Client: My target is the bacterial UPF0235 protein DD641_09255: MKKSDSSRSSKYPFLSSTEHGIILKLYIQPAASKNEIAGMHGGRLKIKLISLPVEGAANKLLIEFLAKTLDIKKRVITILHGMKAREKSVKIEGVSAEHLGDKLKNLLSV

My starting nanobody, numbered sequentially, is: EVQLVESGGGLVQAGGSLRLSCVASGITISRGEMAWYRQPPGNERDWVATIKGTRTYYADSVKGRFTVSRDNAKNTLYLQMNSLEPEDTATYYCWDFSSNIWGQGTLVTVSS

The predicted pose of the binder on its target:
């Protein structure tokens, strides 16, 4: 009939499901004082990283942070877009969107 | 239970204005993070505007034309849309961060 995903949906706007995994939409703030999930930035989940402002260093640290924080293996985490940008999209395999979203939201201080 | 109900959508000529409302029940929205999203026909849902406390944020495509606000006494989130363009045609949804609840949406059609 029509799309029903908009009402009472438990979908998080920083996540989308694909047949190959969950896409996590991120905004990365490097050179922070600590690694943390820091709320929302323009529809993306904001992550602060201690990384130096050197290409590749932030990406490696992001993958390590996500793997540790979410208790998943680094090999199921792939940066799909934004390798050189603050706005990144990351694919995570083997986890449902609901579980991933709930876990990420619970890690926020509020 | 938490509910968000949008209203105010309709058909408007290019250059016109509309104000959307999102009435919340089951939660108090006074300082929480809330946002407007839109889904153009046949496309994915896109972020439009966010209010968090007293701070507001906008997608580049709507800056200067759209204003998000809330009225704590009415527990209502608003989106004032000015200088509407056909590309603004979409179903507009409000979203509450803390509850992760979406409204059912309100359709805005902008004709040229």
């Amino acid at each position: 009939m029509k799309k029903s995903d908009s009402s009472r949906s438990s979908k998080y706007p920083f996540l989308s499901s694909t047949e190959h995994g969950i896409i996590l939409k991120l905004y990365i703030q490097p050179a922070a004082s600590k690694n943390e999930i820091a709320g929302m930035h323009g529809g993306r989940l904001k992550i602060k990283l201690i990384s130096l402002p050197v290409e590749g260093a932030a990406n490696k640290l992001l993958i390590e942070f996500l793997a540790k924080t979410l208790d998943i293996k680094k090999r199921v985490i792939t940066i799909l877009h934004g390798m050189k940008a603050r706005e990144k999209s990351v694919k995570i395999e083997g986890v449902s969107a609901e579980h991933l979203g709930d876990k990420l939201k619970n890690l926020l201080s509020v | 239970e938490v509910q968000l109900v949008e209203s105010g959508g309709g058909l408007v000529q290019a250059g016109g204005s509309l104000r959307l409302s999102c009435v919340a029940s089951g939660i108090t929205i006074s300082r929480g993070e809330m946002a407007w999203y839109r889904q153009p026909p046949g496309n994915e849902r896109d972020w439009v505007a966010t209010i968090k406390g007293t701070r507001t944020y906008y997608a580049d495509s709507v800056k200067g034309r759209f204003t998000v606000s809330r009225d704590n006494a009415k527990n209502t989130l608003y989106l004032q849309m000015n200088s509407l363009e056909p590309e603004d045609t979409a179903t507009y949804y409000c979203w509450d961060f803390s509850s992760n609840i979406w409204g059912q949406g309100t359709l805005v059609t902008v004709s040229s």

Consultant: Every structure and binding effect here is a computational prediction, not an experimental measurement.

Client: The binder's Asn100, in CDR3, hydrogen-bonds to the backbone of target Ser10 and rests on Tyr12. Does Asn100Tyr leave binding intact?

Consultant: No, predicted binding suffers badly. No reliable pose emerges, perhaps because the ring is too bulky to replace that small amide. The starting design remains our reference.

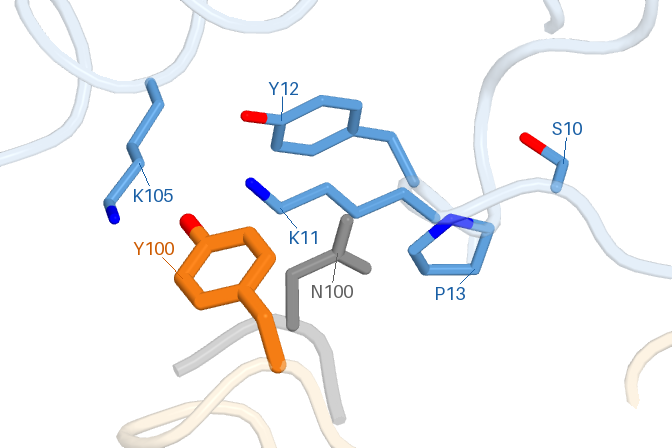
Asn100Tyr near target Ser10 and Tyr12, with the old side chain gray, the new one orange and target residues blue. Only one of the repeated predictions is pictured each time, with dashes for its possible hydrogen bonds; a bond that most other predictions lack is treated as absent in the text.

Client: Would Asn100Arg, at that same contact, tighten or loosen the grip?

Consultant: Loosen it greatly, the prediction says, leaving the pose uncertain. A long, charged side chain may fit poorly where a short, neutral one sat.

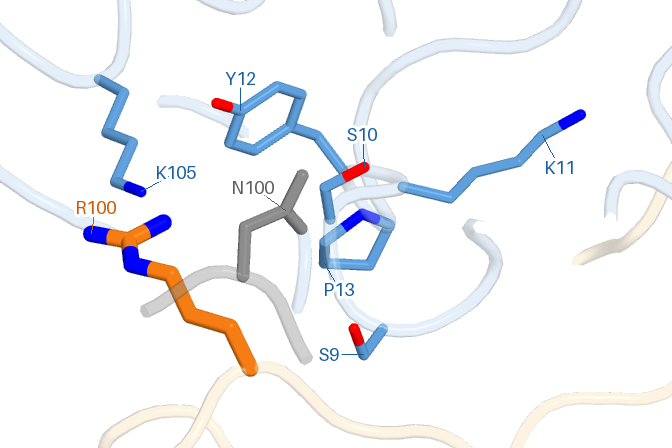
Asn100Arg beside target Ser10, Lys11 and Tyr12.

Client: Glu33, in CDR1, lies against target Met40. If Glu33Leu were the only difference, would binding remain the same?

Consultant: No, it is expected to fall sharply, with no convincing placement. Hydrophobicity alone seems insufficient beside that methionine.

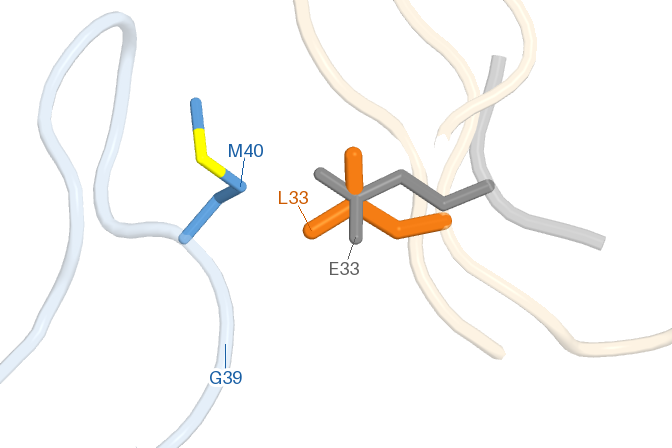
Glu33Leu with target Gly39 and Met40.

Client: Does Asn100His, back beside target Ser10 and Tyr12, favour or disfavour binding?

Consultant: It strongly disfavours predicted binding, and the pose is unresolved. Histidine can hydrogen-bond, but its ring probably cannot mimic asparagine's geometry.

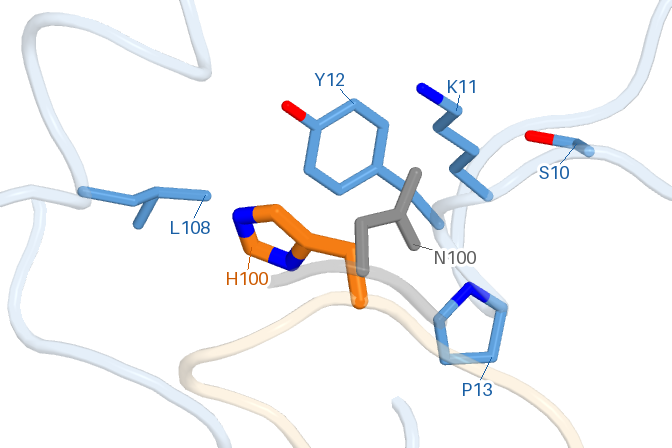
Asn100His near target Ser10, Tyr12 and Pro13.

Client: Does Glu33Ile, at the contact with target Met40, leave binding intact?

Consultant: Yes, and predicted binding improves greatly, making this the reference. The pose shifts: Ile33 touches target Gly39 and Met40, while binder Thr50 and Tyr57 gain contact with target Gly42, Thr50 through a hydrogen bond to its backbone. Given leucine's result, branching close to the backbone may be what lets this hydrophobic side chain fit.

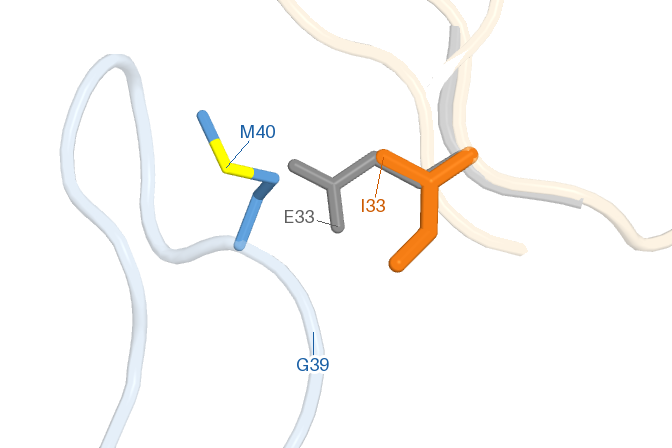
Glu33Ile with target Gly39 and Met40, the old binder overlaid on the new pose.

Client: Tyr57, in CDR2, touches target His41 and Gly42, and Phe97, in CDR3, covers Gly39, Met40, Leu45 and Leu108. Would Tyr57Phe with Phe97Ile tighten or loosen the grip?

Consultant: Loosen it severely, by prediction, with no dependable pose. Isoleucine may cover that nonpolar patch poorly, but the lost hydroxyl could also matter.

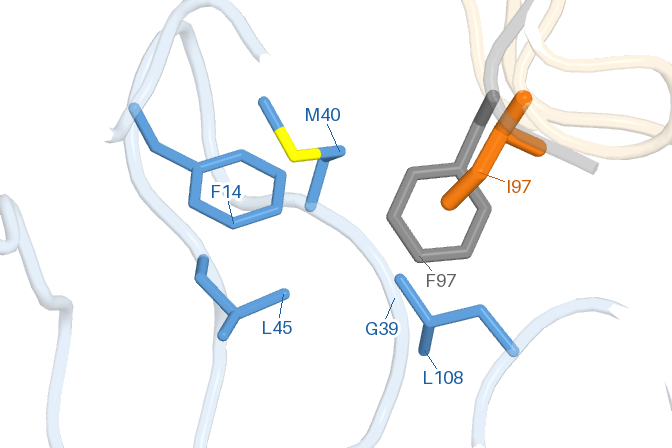
Phe97Ile overlaid on the earlier pose, near target Met40, Leu45 and Leu108.

Client: With only Phe97Tyr on that patch, would binding remain the same?

Consultant: No, computed binding drops steeply and the placement becomes doubtful. The added hydroxyl may be crowded or lack a partner among those hydrophobic side chains.

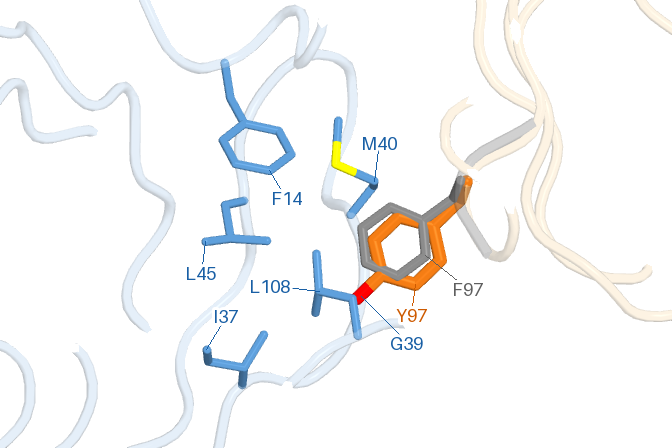
Phe97Tyr overlaid on the earlier pose, near target Ile37, Leu45 and Leu108.

Client: Gly32, in CDR1, makes no lasting target contact. Does Gly32Ala favour or disfavour binding?

Consultant: It favours predicted binding and joins the reference. Alanine makes no lasting contact either, so contacts don't explain this. It might steady the loop carrying Ile33.

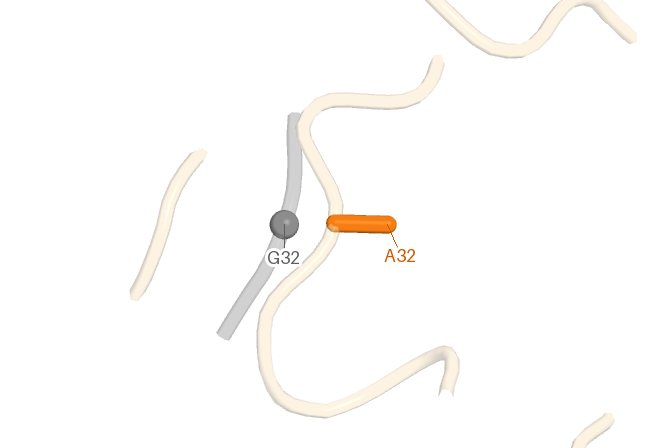
Gly32Ala, with no target residue close enough to be drawn.

Client: Thr50, in CDR2, bonds to the backbone of target Gly42, and Trp95, in CDR3, spans Pro13, Phe14 and Met40. Does Thr50Ser with Trp95Ile leave binding intact?

Consultant: No, modelled binding is badly impaired, without a credible pose. Serine keeps a hydroxyl, so I suspect the loss of tryptophan's broad ring, though this round cannot separate them.

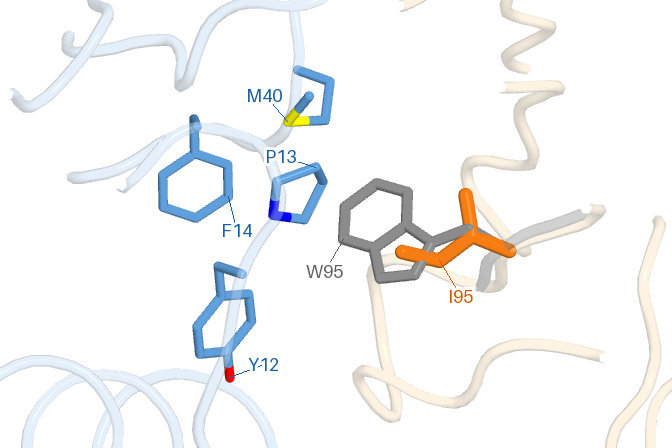
Trp95Ile overlaid on the earlier pose, near target Pro13, Phe14 and Met40.

Client: Lys52, in CDR2, bonds to the backbone of target Ala38 and sits near the target's positively charged Lys46. Tyr57 touches target His41 and Gly42. Would Lys52Gln with Tyr57Asp tighten or loosen the grip?

Consultant: Tighten it, according to the prediction, and both enter the reference. Gln52 hydrogen-bonds to the backbones of target Ala38 and Met40, and Asp57 to that of Gly42, although binder Thr50 loses its packing there. Extra hydrogen bonds and less charge repulsion plausibly help, but neither swap can claim the credit alone.

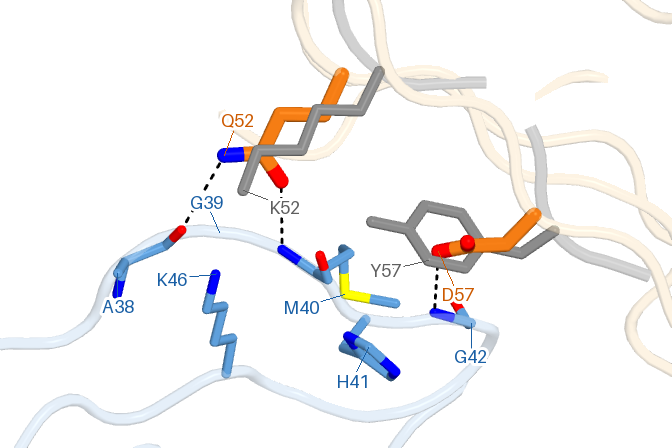
Lys52Gln and Tyr57Asp with target Ala38, Met40, Gly42 and Lys46.

Client: If Trp95Leu, over target Pro13, Phe14 and Met40, were the only difference, would binding remain the same?

Consultant: No, a large decrease is predicted, and no clear pose forms. Leucine is probably too small to bridge those residues as the indole ring does.

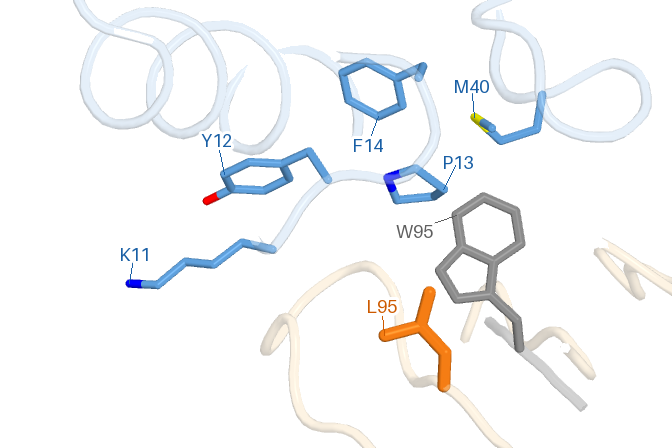
Trp95Leu near target Pro13, Phe14 and Met40.

Client: Arg55, in CDR2, rests on and hydrogen-bonds to target His41, near Lys46. Phe97 now reaches target Phe14 as well as its earlier patch. Does Arg55Gln with Phe97Thr favour or disfavour binding?

Consultant: It heavily disfavours computed binding. Gln55 has no stable target contact, Thr97 keeps only target Leu108, and binder Asp57 stops packing against target Gly42. These losses likely outweigh any relief from removing a positive charge.

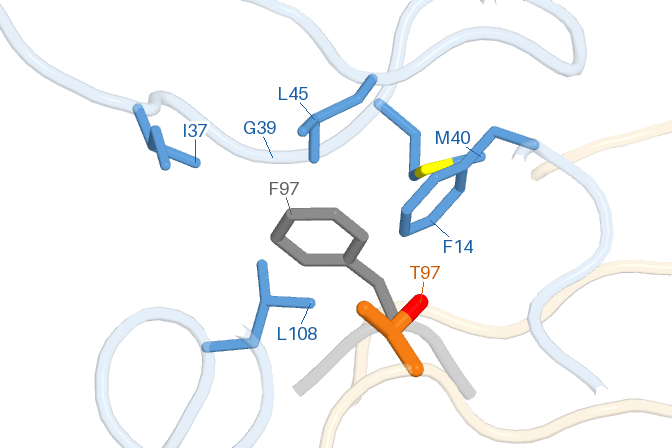
Phe97Thr among target Phe14, Met40, Leu45 and Leu108.

Client: Does Thr50Met leave binding intact, given threonine's bond to the backbone of target Gly42?

Consultant: No, predicted binding weakens. Met50 lies against target Met40 and His41, but that bond is gone, and binder Asp57 loses hold of target Gly42 too. The added packing apparently cannot replace both hydrogen bonds.

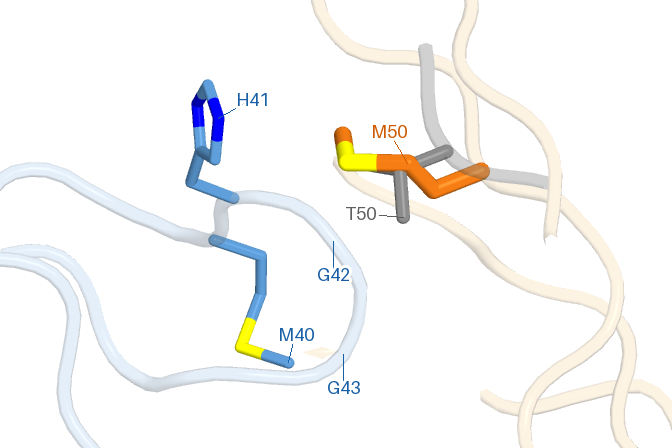
Thr50Met beside target Met40, His41 and Gly42.

Client: Asn100 now touches only target Tyr12. Would Asn100Phe tighten or loosen the grip?

Consultant: A much looser grip is predicted. The pose shifts, Phe100 meets target Tyr12, Phe14, Lys105 and Leu108, and binder Trp102 gains a bond to the backbone of target Ser10. Those gains don't explain the decline; the ring may force a poorer overall fit.

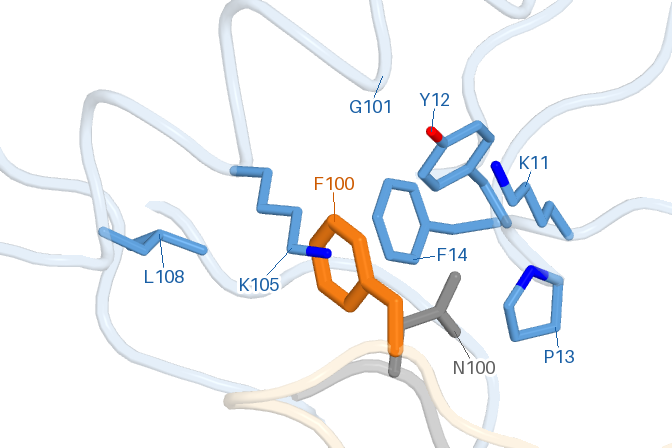
Asn100Phe among target Tyr12, Phe14, Lys105 and Leu108.

Client: Gln52 bonds to the backbones of target Ala38 and Met40, while Ser98, in CDR3, grazes Leu108 and Ser109. With Gln52Lys and Ser98Gly, would binding remain the same?

Consultant: No, it is expected to decrease substantially. Lys52 only brushes target Ala38, and Gly98 only Leu108. Binder Arg55 is no longer close to target Lys46, but losing both hydrogen bonds probably matters more. Glycine could also make CDR3 floppier.

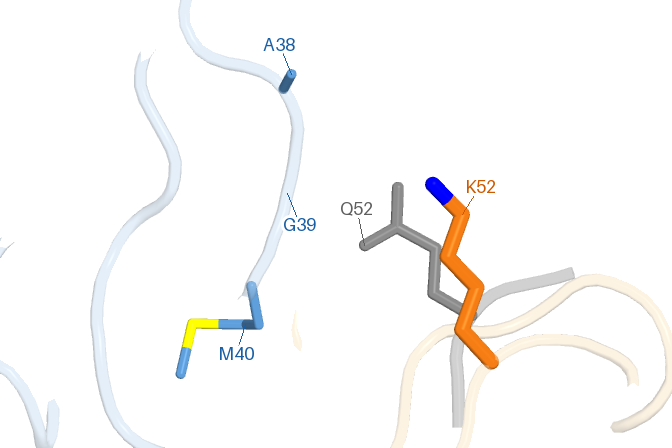
Gln52Lys with target Ala38, Gly39 and Met40.

Client: Phe97 covers target Phe14, Gly39, Met40, Leu45 and Leu108. Does Phe97Leu favour or disfavour binding?

Consultant: Neither, as modelled, so the reference keeps phenylalanine. Leucine retains all those partners except Leu45, while binder Trp102 loses its bond to the backbone of target Lys11. A nonpolar side chain of suitable shape seems sufficient, even without a ring.

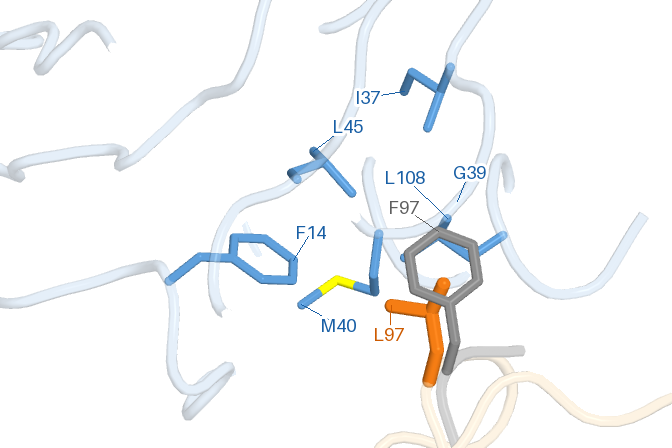
Phe97Leu among target Phe14, Met40, Leu45 and Leu108.

Client: Ile33 rests on target Met40, and Asn100 on Tyr12. Does Ile33Thr with Asn100Ile leave binding intact?

Consultant: No, predicted binding declines. Thr33 still meets target Met40, and Ile100 touches Lys11, Tyr12 and Leu108. Binder Thr50 regains packing on target Gly42, and binder Trp95 and Trp102 bond to the backbones of target Lys11 and Ser10, respectively. The contacts don't account for the decline, and either swap could be responsible.

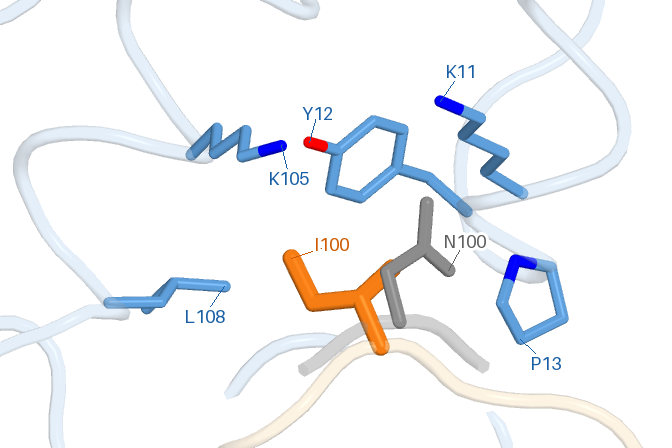
Asn100Ile near target Lys11, Tyr12 and Leu108.

Client: Which design comes out best?

Consultant: The one carrying Gly32Ala, Glu33Ile, Lys52Gln and Tyr57Asp. It is predicted to bind far better than the start, with a confidently modelled interface: EVQLVESGGGLVQAGGSLRLSCVASGITISRAIMAWYRQPPGNERDWVATIQGTRTDYADSVKGRFTVSRDNAKNTLYLQMNSLEPEDTATYYCWDFSSNIWGQGTLVTVSS

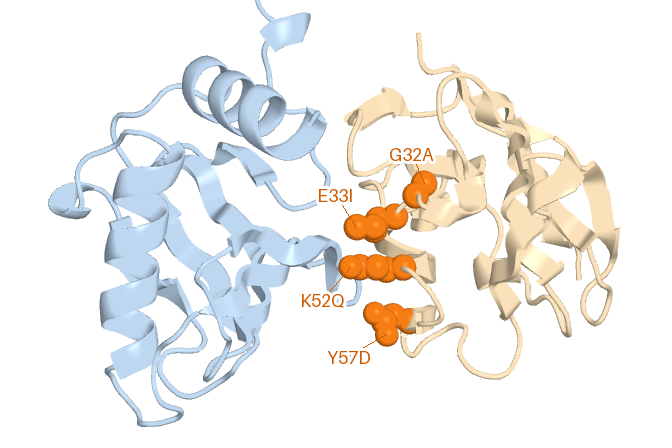
The whole final complex, target pale blue and binder pale orange, with side chains that differ from the start as orange spheres.

Client: What does this target want from a binder?

Consultant: The predictions favour hydrophobic cover around target Met40: isoleucine at binder position 33, tryptophan at 95, and phenylalanine or leucine at 97. Alanine at 32 helps, seemingly indirectly.

Along target Ala38 to Gly42, they favour hydrogen-bonding partners: binder Thr50, Gln52 and Asp57 for the backbone, and Arg55 for target His41, though only position 50 was changed on its own. Binder framework residues Tyr37, Trp47 and Trp102, never varied, complete the interface around target Lys11, Pro13, Gly42 and Gly43.

They favour keeping the small Asn100 and avoiding rings or arginine there, along with leucine at 33 or 95, tyrosine at 97 and methionine at 50. On this target, more contacts alone do not mean stronger predicted binding.